Client: How can a binder grip a surface that mixes greasy side chains with polar groups, which need new hydrogen-bond partners once water is displaced? That is the problem at a site formed by helices, strands and loops on a stress-response A/B barrel domain-containing protein from Rhodospirillales.

The target is: MAKIAHIVLLGWTAAATDAQQQTCADALAALVGRIPGLVSYSGGPQMSPEPAGSGIDFGFTMIFADAAARDAYLPHPEHQRVIHEAIAPILRTVQVLDYALAD

My starting nanobody is: QVQLVESGGGSVQAGGSLRLSCAASGQTFSILFYGWFRQAPGKEREGVAALIKNGANTYYADSVKGRFTVSLDNAKNTVYLQMNSLKPEDTALYYCAATTYLSNNALRPSSMDYWGQGTQVTVSA

In silico complex, binder last:
């Protein structure tokens, strides 16, 4: 069963405060250990000199043990809590890319 | 746990206008995106317009930009599609949809978890 990389790129609203952004980053990182099959998390704010005008303010990568773990994550109550309490209040844009890792 | 009911479809001559409504019920607080989709006979379902529930952004298919406007009344849990300058090629069954997940391209049907039954829009030349 191939591991799944789940990559998410987020743009924040103009009104998003530093505290709200930090709360979102912390909440996402804390999902490791709460979500079955979430192997690892890496994320952070945009720091590339190249994406001027891109509208991407934050990005993260989650590695899931397999596609079934990724599928179970989507409706998982802890994931949904982070979406609605931390992400949605400051969300302007989102892009998602999932791909299978080579064995 | 989310139900979507569309209304406001009908027949109109080219150049006319229609306003579609979609009443959401159930666990509506969990909705992140709403979208409008359409399917003409013999064609695949395609995204028309979508929005983030917090109002921060809207999305439109190129074919409807400048003619259609999506909006949301959060108090009524009702999303609208105002369709102006209608063309015969806009004839389709129009669906309301919603998702509770972070969505890759809100205009893709695969991004949506909940669907209404659809309302017919027919535009005659």
């Amino acid at each position: 069963m191939a591991k799944i990389a789940h990559i998410v790129l987020l743009g924040w609203t103009a009104a998003a405060t530093d505290a709200q952004q930090q709360t979102c980053a912390d909440a996402l990182a804390a999902l490791v250990g709460r979500i079955p099959g979430l192997v690892s998390y890496s994320g952070g704010p945009q720091m590339s000199p190249e994406p001027a005008g891109s509208g991407i303010d934050f990005g993260f990568t989650m590695i899931f043990a397999d596609a079934a773990a990724r599928d179970a994550y989507l409706p998982h109550p802890e994931h949904q809590r982070v979406i609605h309490e931390a992400i949605a209040p400051i969300l302007r844009t989102v892009q998602v890319l999932d791909y299978a890792l080579a064995d | 746990q989310v139900q979507l009911v569309e209304s406001g479809g009908g027949s109109v001559q080219a150049g006319g206008s229609l306003r579609l409504s979609c009443a959401a019920s159930g666990q509506t607080f969990s909705i992140l995106f709403y979208g409008w989709f359409r399917q003409a006979p013999g064609k695949e379902r395609e995204g028309v317009a979508a929005l983030i529930k917090n109002g921060a952004n809207t999305y439109y298919a190129d074919s409807v930009k400048g003619r259609f406007t999506v909006s949301l009344d959060n108090a009524k849990n009702t999303v609208y599609l105002q369709m102006n300058s209608l063309k015969p090629e806009d004839t389709a069954l129009y669906y309301c949809a919603a998702t509770t997940y972070l969505s890759n391209n809100a205009l893709r049907p695969s991004s949506m978890d909940y669907w209404g039954q659809g309302t017919q829009v027919t535009v005659s030349a």

Consultant: All structures and binding outcomes here are computed predictions, not measurements. Numbering is sequential along each chain and follows no antibody scheme.

The binder's CDR1 starts against target I83, H84, A88 and V94. CDR2 hydrogen-bonds to the backbone of target A88, L91 and R92, while CDR3 reaches from target L74 and P75 to the strand carrying V94 and V96.

Client: N104V in the binder: keep or toss, binding-wise?

Consultant: Toss; predicted binding is far worse. In CDR3, N104 rests against target V96 and hydrogen-bonds to its backbone. With valine, the binder has no reliable placement. Valine's side chain cannot make that bond, which may explain the loss.

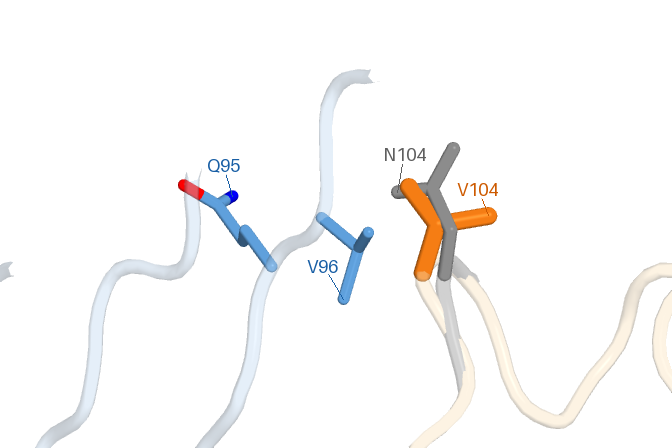
N104V near target Q95 and V96, with the old side chain gray, the new one orange and target residues blue. In every panel, a dashed line is a polar contact in that particular model; the text follows the consensus of the predictions, so the two can differ.

Client: Is L102N worth synthesizing if my goal is tighter binding?

Consultant: No, it is predicted to bind far worse. CDR3's L102 nestles against target I83, I87 and V94, and the variant finds no convincing docking position. Asparagine is similar in size but polar, so it probably sheds water without gaining partners on this greasy patch.

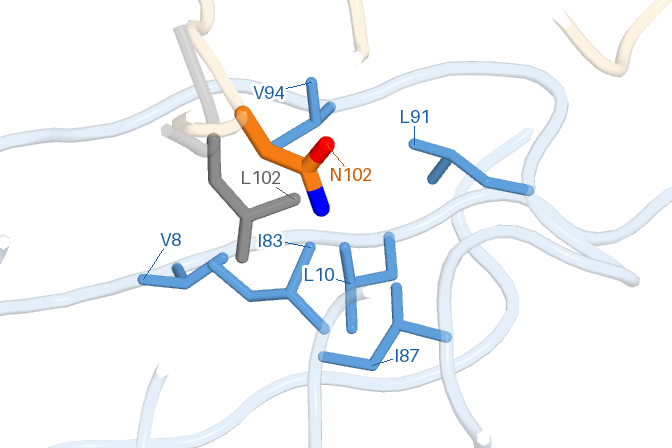
L102N overlaid on the earlier design's pose, with target residues including I83, I87 and V94.

Client: Hypothetically, would S103R make binding worse or better?

Consultant: Better, in the prediction, so S103R is carried forward. Serine and arginine at this CDR3 position both merely graze target V94, and binder L102 loses its packing against target I83. The contacts don't explain the gain.

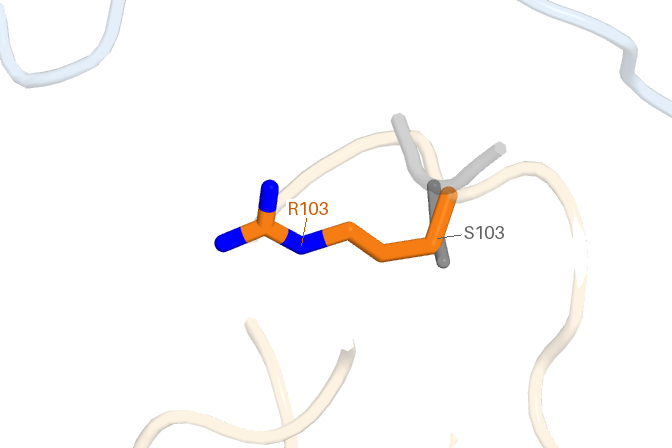
S103R, with no target residue close enough to draw.

Client: Is the T100S variant a poorer binder than the best design so far?

Consultant: No, it is modelled as about equivalent, and T100 stays. Either residue at this CDR3 position only brushes target Q80 and I83, suggesting that threonine's extra methyl group contributes little here.

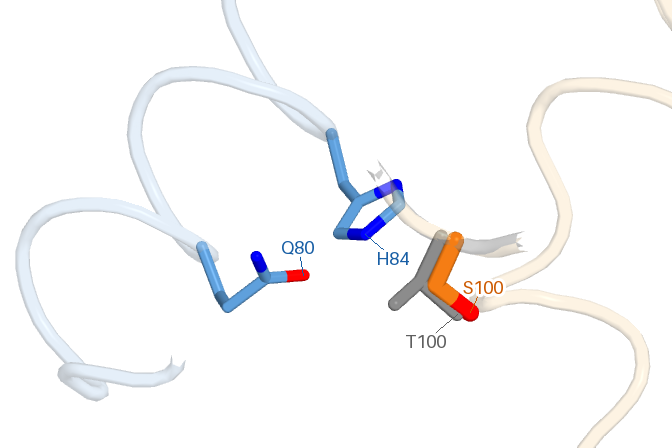
T100S beside target Q80 and H84.

Client: Does binding survive F33M intact?

Consultant: No, it is predicted to weaken greatly. F33 in CDR1 lies against target V94, whereas the methionine variant cannot be placed with confidence. Both are hydrophobic, so the ring's flat, rigid shape may matter, either against V94 or in supporting the binder's own loops.

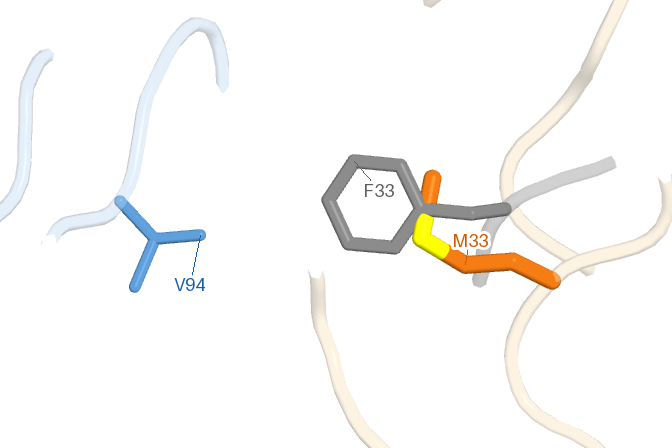
F33M beside target V94.

Client: If we swap in L102W, does the binder hold on any differently?

Consultant: Yes, its predicted hold is far weaker. Leucine currently contacts target I87 and V94, and tryptophan leaves no dependable bound arrangement. The double ring is probably too bulky. Together with L102N, this suggests that both size and greasiness count here.

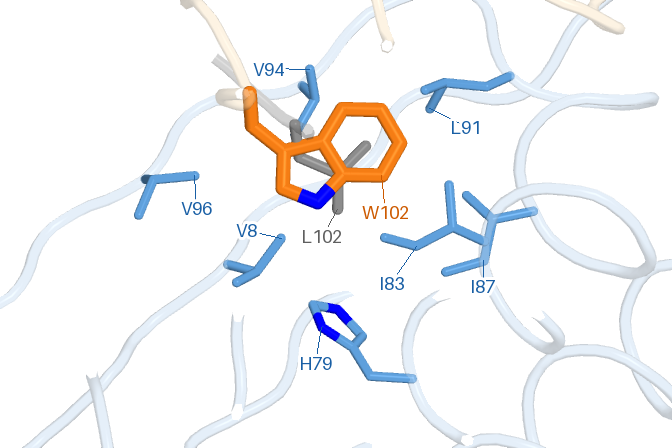
L102W among target residues including I83, I87, L91 and V94.

Client: I31P: keep or toss?

Consultant: Keep; predicted binding improves, and I31P joins S103R. In CDR1, I31 has no consistent target contact, and proline only skims target H84. Elsewhere, however, binder F29 gains packing against target Q80, while binder K53 and T100 gain hydrogen bonds to target H84 and Q80, respectively. Proline restricts the backbone, so it may hold the loop in a shape that helps other residues meet the helix.

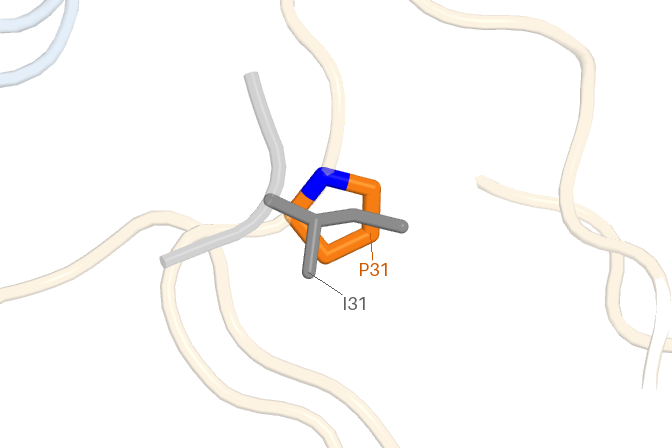
I31P, with no target residue near enough to show.

Client: Is A106L worth making for tighter binding?

Consultant: Probably not; computed binding looks unchanged, so A106 stays. Neither residue at this CDR3 position steadily touches the target, so the larger hydrophobic side chain presumably has nothing there to bury itself against.

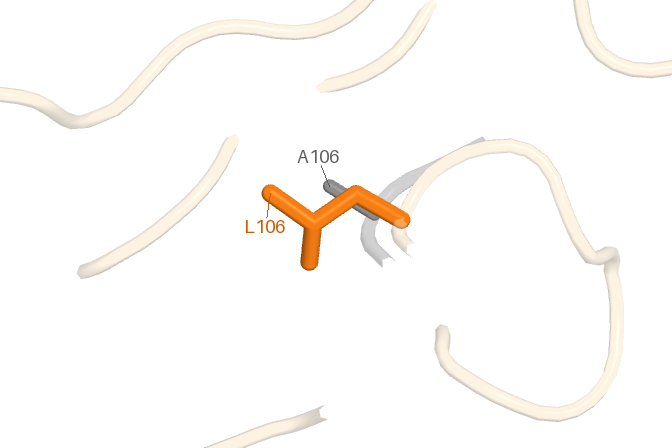
A106L, with no target residue within drawing range.

Client: Would L102P make the binder worse or better?

Consultant: Far worse, by prediction. In the best design so far, L102 meets target I83, I87 and V94; with proline, no trustworthy complex emerges. Proline lacks leucine's reach and may also distort CDR3.

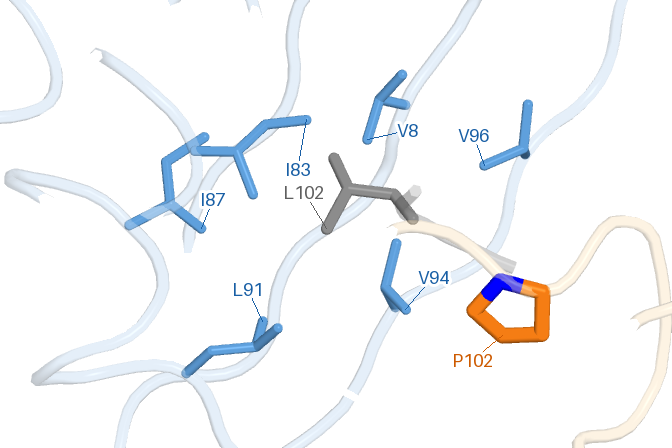
L102P overlaid on the earlier design's pose, with target residues including I83, I87 and V94.

Client: Is N57T a poorer binder than the best design so far?

Consultant: No, it is predicted to be a better one, and N57T is carried forward with I31P/S103R. Both residues at this CDR2 position hydrogen-bond to the backbone of target R92. The shorter, branched threonine might make that bond with less loss of freedom, but the contacts alone don't account for the improvement.

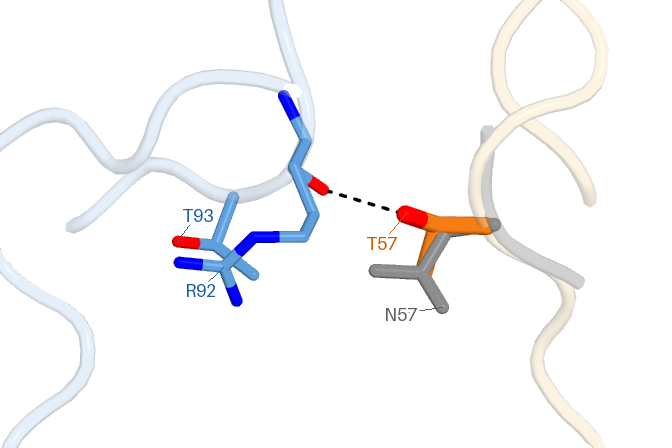
N57T beside target R92 and T93.

Client: Does binding come through K53S intact?

Consultant: Yes, essentially intact in the prediction, though without a gain K53 stays. Serine at this CDR2 position gives up lysine's hydrogen bond to target H84 and makes no stable contact. A bond from binder T100's backbone to H84 also goes. Perhaps water replaces these bonds at little cost.

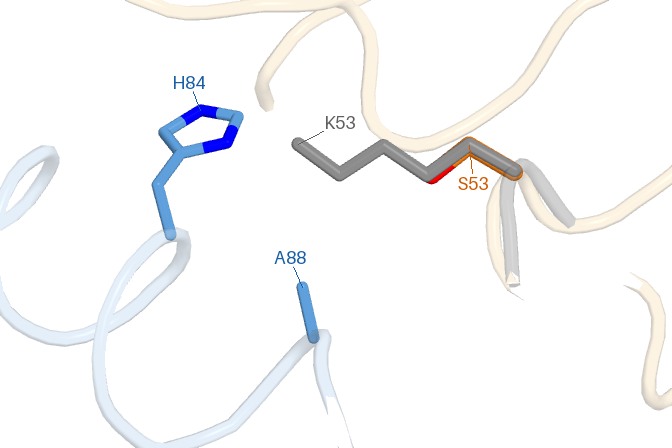
K53S near target H84 and A88.

Client: If we swap in P31Q, does the hold change?

Consultant: Yes, it is expected to loosen sharply. Proline only lightly touches target H84, yet the glutamine variant has no well-defined place on the target. Since proline also outperforms isoleucine, its effect on loop shape seems a likelier reason than direct contact.

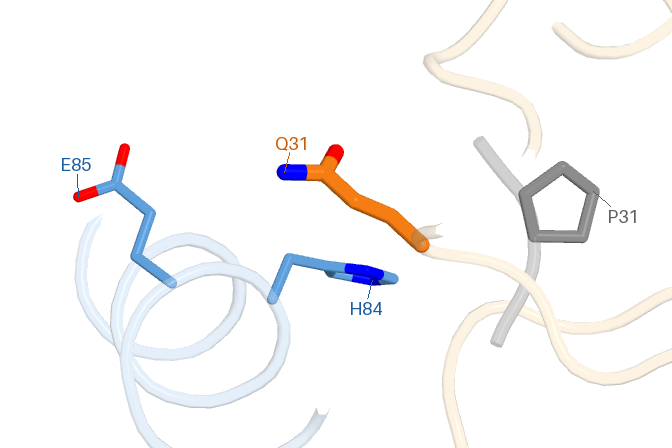
P31Q overlaid on the earlier design's pose, near target H84 and E85.

Client: Keep or toss L32F?

Consultant: Toss; modelled binding worsens. CDR1's L32 sits against target A88 and L91. Phenylalanine keeps both and adds I83, but target H84 loses its hydrogen bonds to binder K53 and the T100 backbone. K53S loses those bonds without a clear penalty, so the cause may instead be a bulky ring shifting the fit.

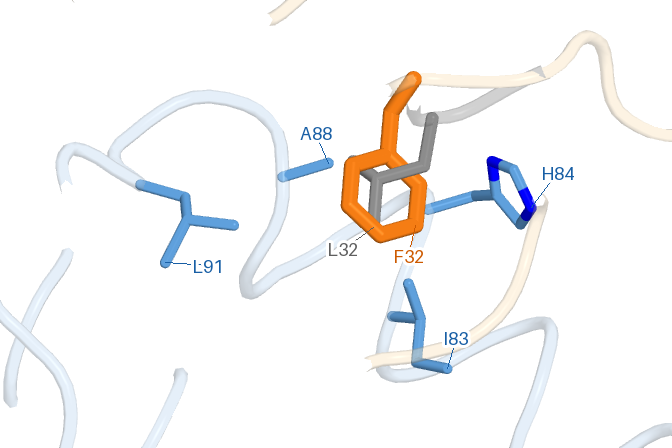
L32F among target I83, H84, A88 and L91.

Client: Would N104L be worth synthesizing for a tighter grip?

Consultant: No, its predicted binding is far worse. N104 packs against target Q95 and V96 and bonds to the V96 backbone. Leucine only grazes V94 and V96, and regained packing of binder F33 against target V94 doesn't compensate. As with valine, the likely problem is losing the amide that pairs with the strand's backbone.

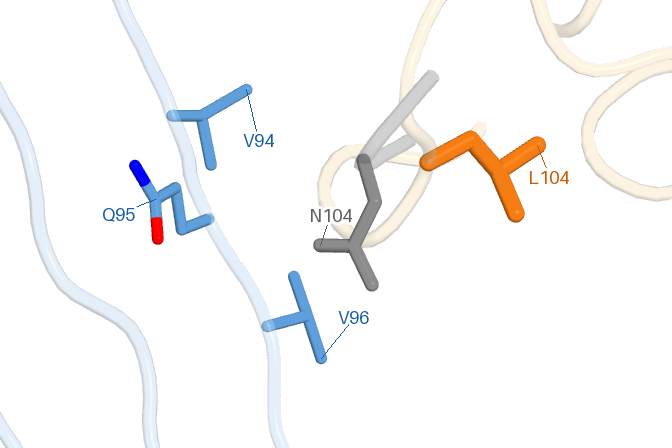
N104L alongside target V94, Q95 and V96.

Client: Hypothetically, is binding worse or better with T99V?

Consultant: Neither, as computed, so T99 stays. These similarly shaped residues both lack a lasting target contact at this CDR3 position. Elsewhere, binder L32, F33 and K53 gain packing against target I83, V94 and H84, respectively, while binder Y101 and L102 lose it against Q80 and I83. The shifts may simply offset one another.

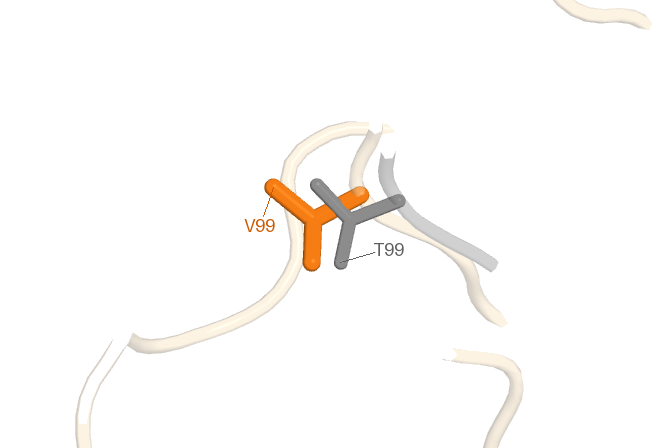
T99V, with no target residue close enough to appear.

Client: Does K53R bind more poorly than the best design so far?

Consultant: No, it is predicted to be about equivalent, and K53 stays. Arginine keeps the hydrogen bond to target H84, adds one to its backbone and packs against it. With serine, lysine and arginine faring alike, extra contacts from this position seem to buy little.

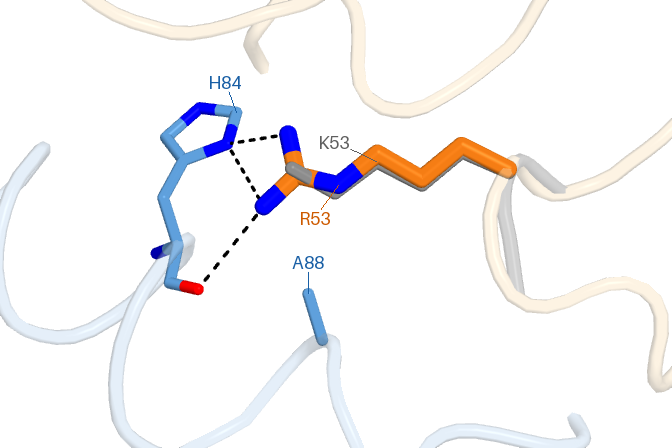
K53R near target H84 and A88.

Client: Which design comes out best overall?

Consultant: I31P/N57T/S103R, which has a confidently modelled interface and is predicted to bind far better than the start.

Its sequence is: QVQLVESGGGSVQAGGSLRLSCAASGQTFSPLFYGWFRQAPGKEREGVAALIKNGATTYYADSVKGRFTVSLDNAKNTVYLQMNSLKPEDTALYYCAATTYLRNNALRPSSMDYWGQGTQVTVSA

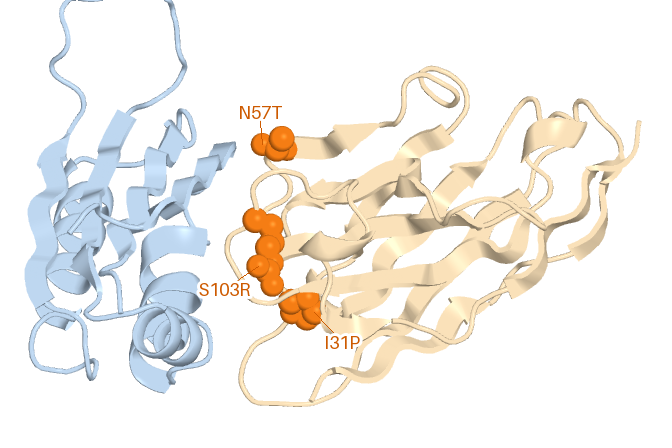
The whole final complex, with the target pale blue, the binder pale orange and the I31P/N57T/S103R side chains as orange spheres.

Client: So what does this target want from a binder?

Consultant: The predictions favor well-sized hydrophobic side chains surrounded by polar ones that bond to the target's backbone. The binder's hydrophobic core of contacts comes from leucine at 102, against target I83, I87 and V94, and leucine at 32, against A88 and L91. For backbone bonds, they favor asparagine at 104, paired with target V96, and threonine at 57, paired with R92. Binder N54 also bonds to target backbone, and F29, S30 and Y101 meet the helical side of the site, though no variant tests these.

They also favor proline at binder position 31, phenylalanine at 33 and arginine at 103, despite little direct contact in the final design. Positions 53, 99, 100 and 106 tolerate the edits tried without benefit. The predictions argue against polarity, bulk or proline at 102, aliphatic side chains at 104, phenylalanine at 32, methionine at 33 and giving up proline at 31.